User: The target is Ptr1, an HTH-type transcriptional regulator from Methanocaldococcaceae.

Target sequence: MLDRIDLKILRILNGNARKSFREIGRELGISEGTVRNRVKRLTEKGIITGFHASINPKNLGFEVVAILGLYIKPSKVEETLNKLKELDEIVELYQTTGEYDAVCIAILKDIESLGKFLAEKIYPLVNVNGCKVTLVLRTFKDGSKMPI

Starting minibinder: DERLEELIDMLLSKDERLFLEAYFDLMDYLMRLSDKEMVKVLKKIIRVVKKRPGNKKEFEELLKKIDKAEKSGDRAKLFRIFVEFFELARKARQ

Co-folded model of the target and the binder:
Amino acid sequence: MLDRIDLKILRILNGNARKSFREIGRELGISEGTVRNRVKRLTEKGIITGFHASINPKNLGFEVVAILGLYIKPSKVEETLNKLKELDEIVELYQTTGEYDAVCIAILKDIESLGKFLAEKIYPLVNVNGCKVTLVLRTFKDGSKMPI
Amino acid sequence: DERLEELIDMLLSKDERLFLEAYFDLMDYLMRLSDKEMVKVLKKIIRVVKKRPGNKKEFEELLKKIDKAEKSGDRAKLFRIFVEFFELARKARQ
């Protein structure tokens, strides 16, 4: 069960994960050791799932972001998603309600690479019955921060 | 069919966004077809674009590759030929 201190630590890390445990402790009026132990416990419980840099893909030469709406044979959705999640080009993958059976975000270097990716890794999947490609023109917000 | 003709018209547009939209929507259109229908439609697309100036020999080579892929029953190769067609068609627009 999360207590008030746990929630405050999570809120701080959600805003700035580089803030040191010492500084978090100062801000909350608790010891650095208490912060460290709380973060360790939150991580062991799977409440904190990881620490990662947010990287702008364009600065690494990844010029294309595509949203793929996937139509998948109903009896084979989970099997197919398990194959799709292994593809490095797919950075987000969701099973969805609505028109599509799944929606994913793919990041590639250029349009030619996207075409090859679809032809070589998506369209050969026997249980995929269709793939609607929507190209992202601009990204206005690309982080997954908790609304806390 | 009406959707195919619309996509081919978009593929011929000078507007790069319409061209790209058509390309990816044609990939989806082709994937829904049987192998026989995919060959027929792919050849139609290439022949329409071939009528425009430039790169006629390269487009004719793609038509030959389609015939070879059809004989071998290699559906994945048909998709690769469409990717190659797109790259050639995009360069021809420059």

Where is the site?

Model: It spans a helical stretch from Ile111 to Glu120, the following loop and a strand running through Leu135. Residues numbered above 100 are the target's, and the rest are the binder's unless noted. All structures and effects on binding here are computed, not measured.

User: Each candidate modifies the incumbent, the best design so far. What does Asp25Glu do?

Model: Asp25 forms a salt bridge with Lys132. The candidate ranks worse. Glutamate keeps the bridge, but Asp28 and Met31 lose some packing, so the longer side chain may shift its neighbours.

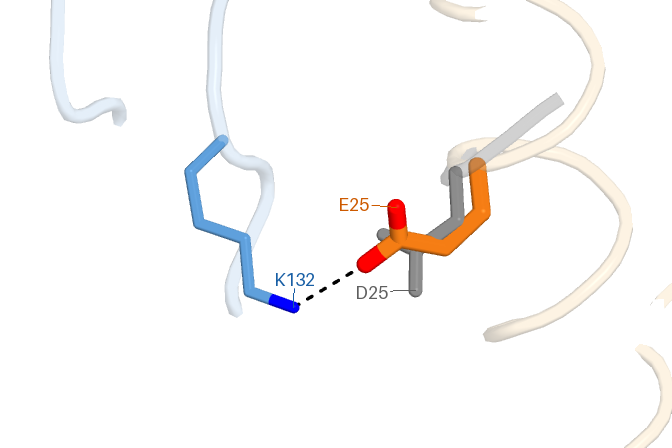
Asp25Glu beside Lys132, with the old side chain gray, the new one orange and the target's residues blue. The close-ups each come from a single predicted structure, whose polar contacts are dashed; the text follows the consensus of the predictions, so the two can differ.

User: And Leu20Ile + Phe24Leu?

Model: Both original residues touch Ile111 and Leu135, and Phe24 also reaches Leu114, Leu118 and Val133. Predicted binding is far weaker, with no reliable placement of the binder. Leucine may underfill this hydrophobic patch, though the two effects cannot be separated.

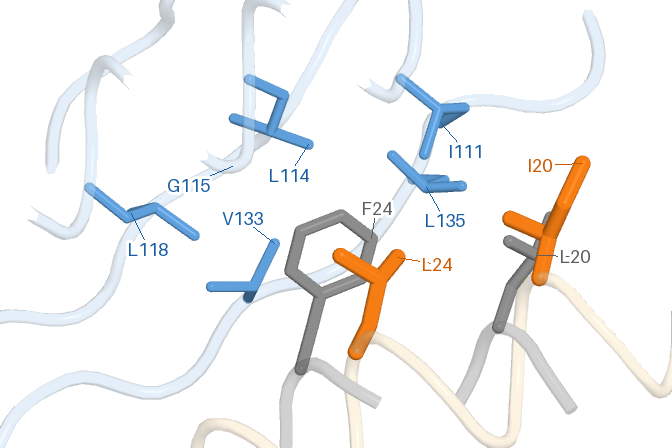
Leu20Ile + Phe24Leu near target Ile111, Leu118 and Leu135.

User: What about Phe24Leu + Phe79Leu?

Model: Phe24 covers that patch, while Phe79 rests against Ala119 and Tyr123. This candidate also ranks far worse. Its pose is uncertain, perhaps because both aromatic rings give way to smaller side chains.

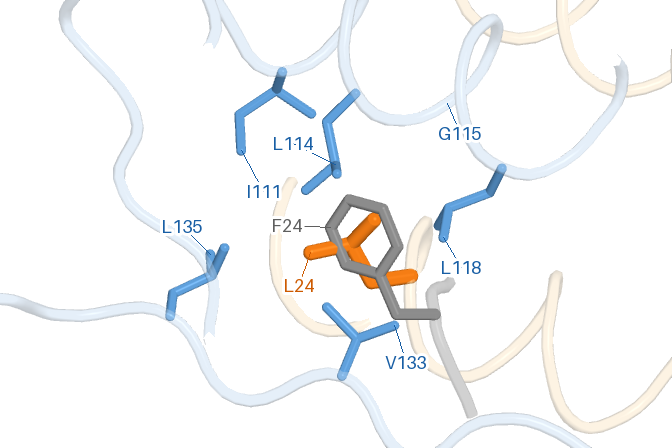
Phe24Leu facing target Leu114, Leu118 and Val133.

User: How does Met31Lys fare?

Model: Met31 lies against Tyr123, Val128, Asn129 and Gly130. The lysine version is predicted to bind much more weakly. No dependable complex emerges, and the cost of partly burying a charge is a plausible cause.

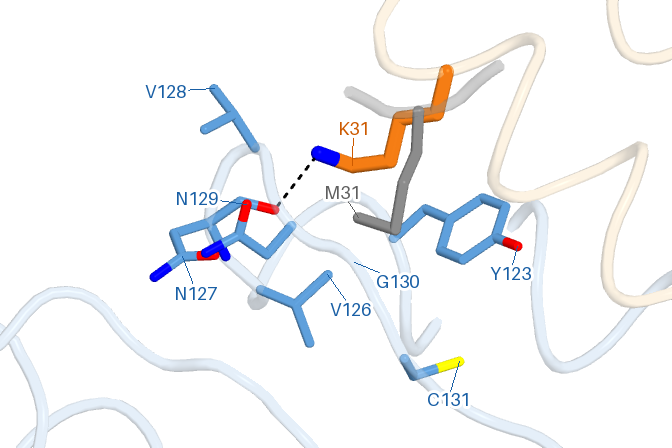
Met31Lys near target Tyr123, Val128 and Gly130.

User: And Phe24Met alone?

Model: The ring sits among the aliphatic side chains of the target's helix and strand. Replacing it ranks far worse and leaves the pose unresolved. Methionine is hydrophobic too, so the patch probably needs phenylalanine's broad, rigid shape.

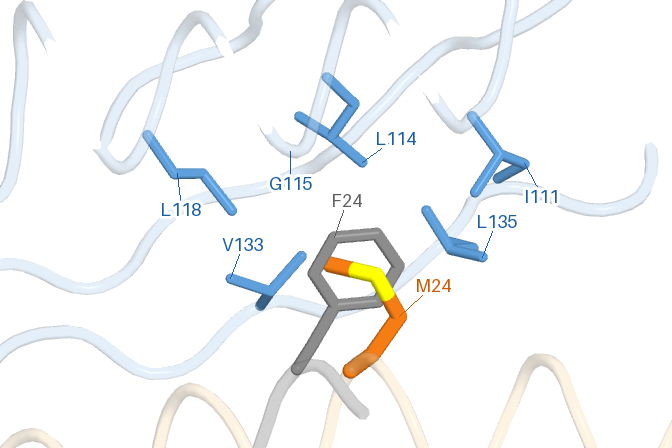
Phe24Met amid target Ile111, Leu114, Leu118, Val133 and Leu135.

User: What happens with Val83Ile?

Model: Val83 only grazes Gly115, Lys116 and Ala119. This candidate is predicted to bind more tightly and becomes the incumbent. Ile83 settles against Gly115 and Lys116, and Met27 replaces Tyr23 against Gly115. The added carbon likely fills space left open by glycine's lack of a side chain.

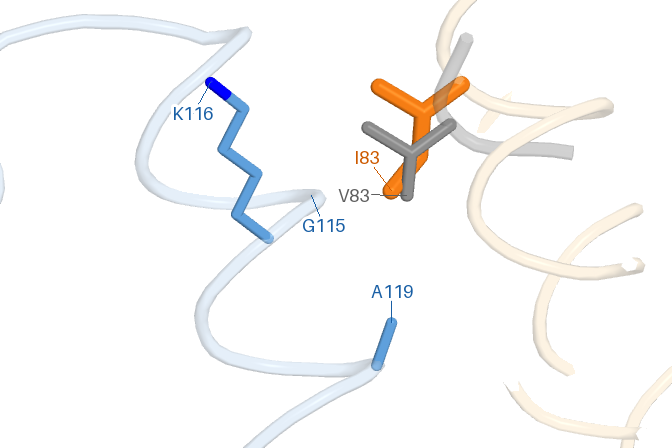
Val83Ile opposite target Gly115, Lys116 and Ala119.

User: With Ile83 in place, what does Met31His do?

Model: Met31 now touches Tyr123, Val128 and Gly130. The ranking hardly moves, so methionine stays. Histidine keeps the Tyr123 contact and hydrogen-bonds to the Val128 backbone, while Tyr123 gains a hydrogen bond from Asp28 but loses Phe79. Polar gains may offset lost packing.

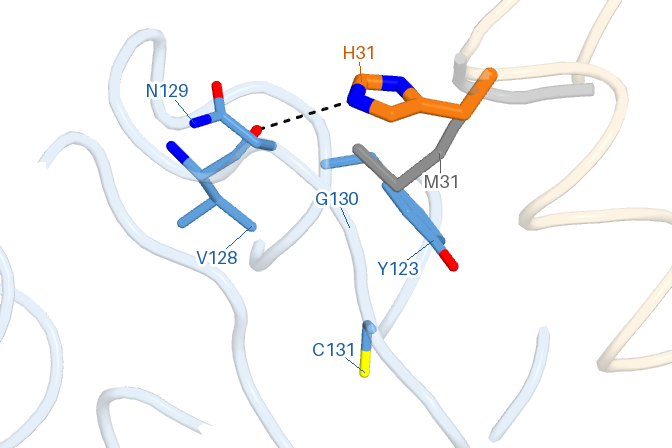
Met31His beside target Tyr123 and Val128.

User: How about Leu20Ile + Ala76Ile?

Model: Leu20 leans on Ile111 and Leu135, whereas Ala76 has no lasting target contact. The pair ranks better, and both substitutions carry forward. Ile20 only brushes leucine's former partners, Ile76 skims Ala119, Glu120 and Pro124, and Tyr23 now meets Ile111. These contacts don't reveal which substitution helps.

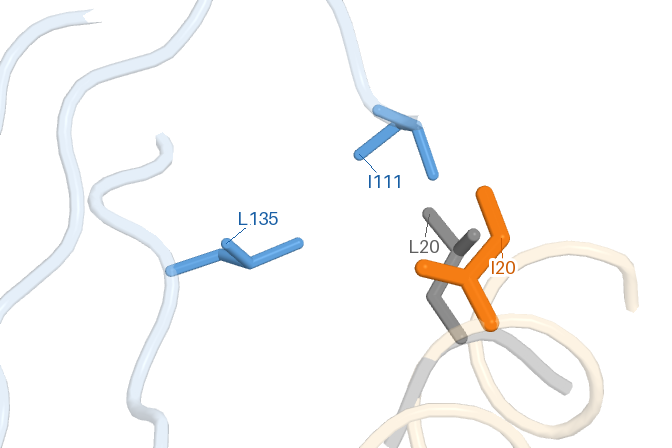
Leu20Ile next to target Ile111 and Leu135.

User: And Phe79Arg + Ile83Thr?

Model: Phe79 contacts Ala119 and Tyr123, and Ile83 contacts Gly115 and Lys116. Much weaker binding is predicted, without a trustworthy pose. Charged and polar replacements probably suit this closely packed surface poorly, although either could dominate.

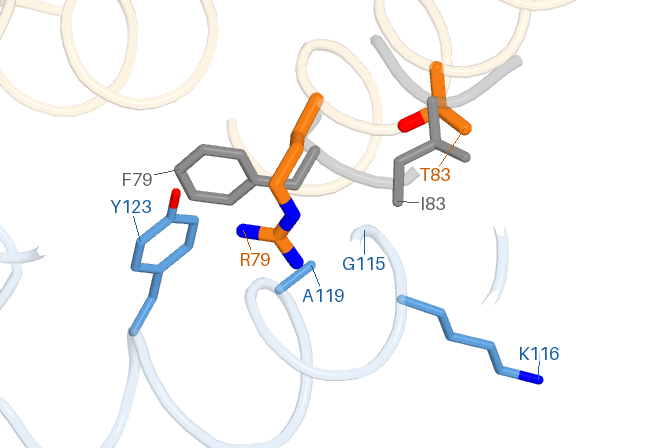
Phe79Arg + Ile83Thr along target Gly115, Lys116, Ala119 and Tyr123.

User: What about Phe79Tyr?

Model: The original ring lies on Ala119 and Tyr123. Tyrosine ranks far worse. It keeps both partners, so the contacts don't explain the drop. Its hydroxyl may lose water without finding a hydrogen bond in return.

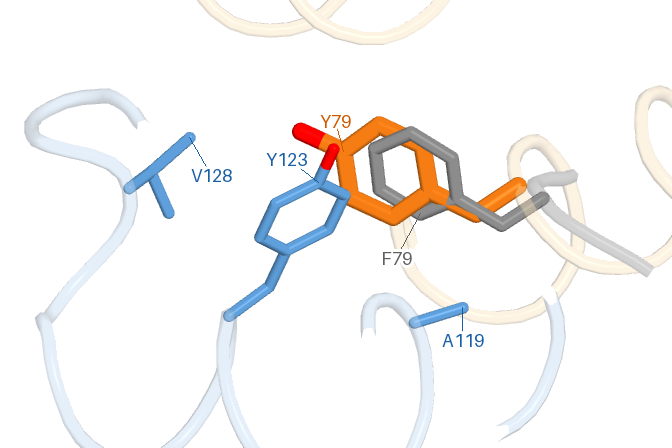
Phe79Tyr near target Ala119, Tyr123 and Val128.

User: How does Asp28Tyr + Met31Asn compare?

Model: Asp28 touches Cys131 and hydrogen-bonds to its backbone, while Met31 meets Tyr123, Asn129 and Gly130. The candidate is predicted to bind far more weakly. Tyr28 touches Cys131 without the hydrogen bond, and the shorter Asn31 retains only Tyr123. Either loss could matter.

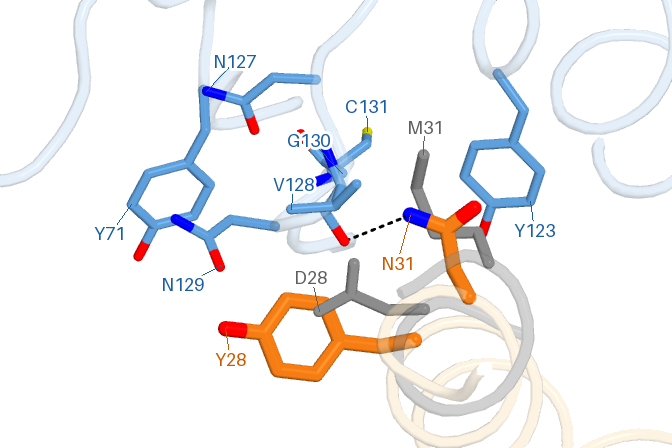
Asp28Tyr + Met31Asn by target Tyr123, Gly130 and Cys131.

User: And Met31His on the current incumbent?

Model: Methionine here spans Tyr123, Asn129 and Gly130. Again the ranking is essentially level, and the incumbent stands. His31 meets Tyr123 and bonds to the Val128 backbone, apparently a fair exchange for methionine's wider packing.

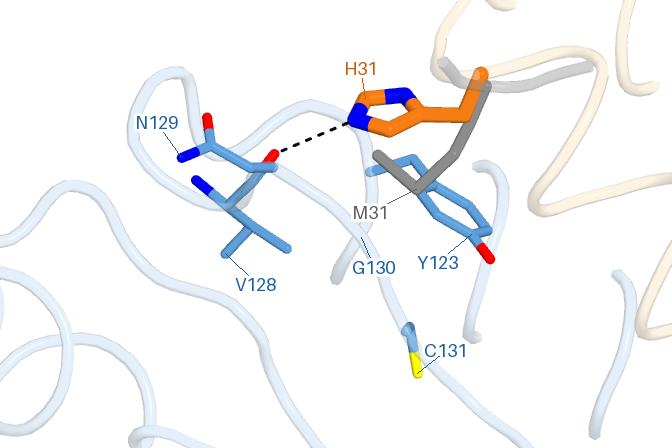
Met31His with target Tyr123, Val128, Asn129 and Gly130.

User: What does Phe79Ile + Glu87Arg do?

Model: Phe79 covers Ala119 and Tyr123, and Glu87 sits near the similarly charged Glu112. This pair ranks worse. Arg87 rests against Glu112, removing the charge mismatch, but Ile79 fails to reach Tyr123. Losing the ring may outweigh any electrostatic relief.

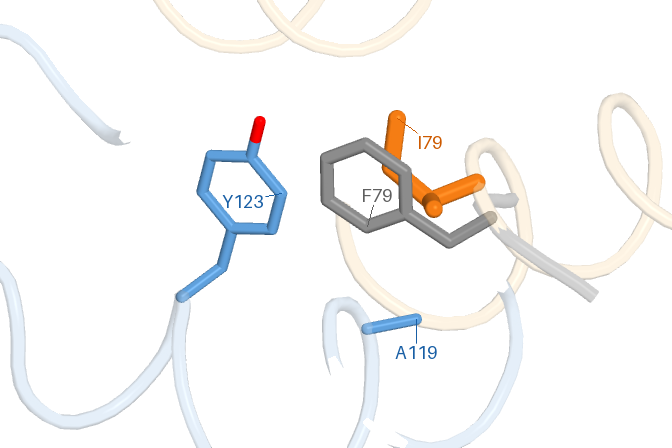
Phe79Ile opposite target Ala119 and Tyr123.

User: How about Arg32Ala?

Model: Arg32 lightly touches the target's Tyr71, Asn129 and Gly130. With alanine, predicted binding is far weaker. Ala32 makes no persistent contact, and a new salt bridge from Arg90 to Glu112 does not compensate. Arginine hydrogen-bonds to the Asn129 backbone in some other candidates, so it may contribute more than its faint contacts suggest.

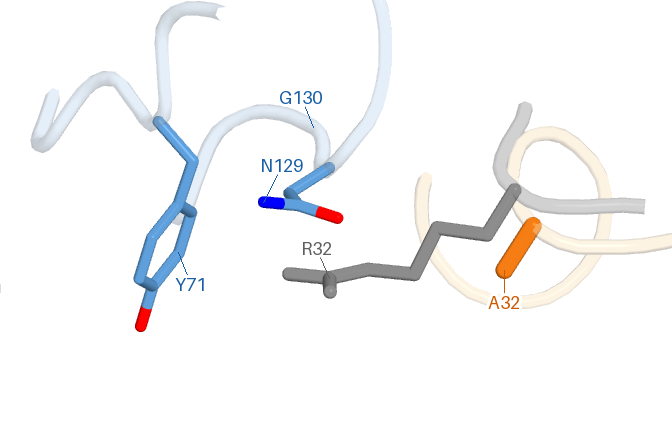
Arg32Ala near target Tyr71, Asn129 and Gly130.

User: And Glu16Lys + Val39Ile?

Model: Neither original residue consistently touches the target. The candidate ranks far worse. The replacements make no steady contact either, and small shifts elsewhere offer no clear explanation. An effect on the binder's own fold is possible.

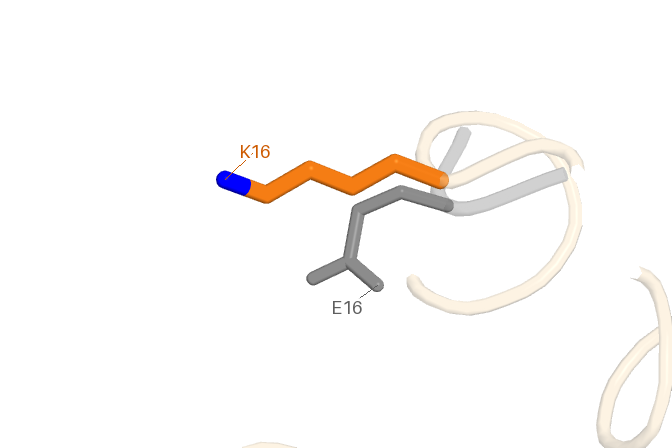
Glu16Lys, with no target residue near enough to draw.

User: What about Arg17Leu + Arg80His?

Model: Arg17 grazes Leu137, and Arg80 forms a salt bridge with Glu120. Tighter binding is predicted, making this the incumbent. Leu17 nestles against Leu137, while His80 both touches and hydrogen-bonds to Glu120. A nonpolar partner plausibly suits Leu137, and histidine preserves a polar link, but neither can be credited alone.

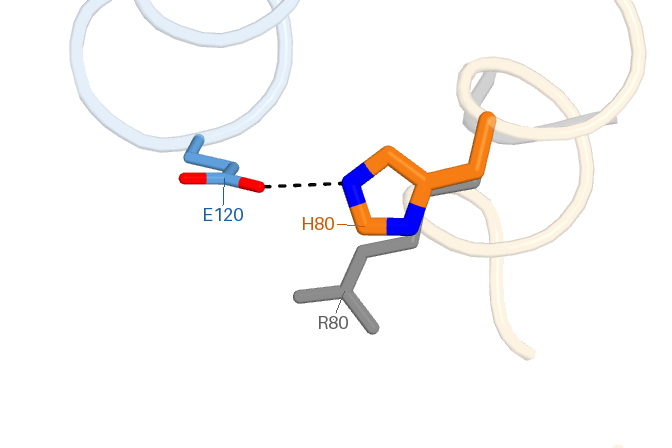
Arg80His beside target Glu120.

User: Which design is best overall?

Model: That incumbent, carrying Arg17Leu + Leu20Ile + Ala76Ile + Arg80His + Val83Ile. It ranks far better than the start, and its interface is confidently predicted.

Final sequence: DERLEELIDMLLSKDELLFIEAYFDLMDYLMRLSDKEMVKVLKKIIRVVKKRPGNKKEFEELLKKIDKAEKSGDRIKLFHIFIEFFELARKARQ

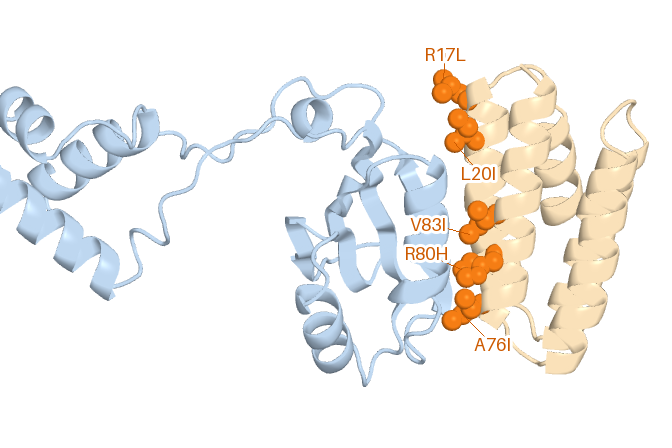
The final complex, with the target pale blue, the binder pale orange and side chains that differ from the start as orange spheres.

User: What does this target want from a binder?

Model: The predictions favor a closely fitted hydrophobic core, with phenylalanine at 24 on the patch around Leu118 and Val133, phenylalanine at 79 against Ala119 and Tyr123, and isoleucine at 83 over Gly115. Position 31 accepts methionine or histidine beside Tyr123.

Around that core, they favor keeping Asp25 for Lys132, Asp28 for the Cys131 backbone and Arg32 near Asn129. Leu17 on Leu137, Ile76 on Pro124 and His80 at Glu120 complete the rim, though these, like Asp28, are judged only through paired substitutions.

They disfavor smaller or more flexible replacements for either phenylalanine, tyrosine at 79, lysine at 31, a longer acid at 25 and alanine at 32. Even positions with little or no target contact are not necessarily free to change.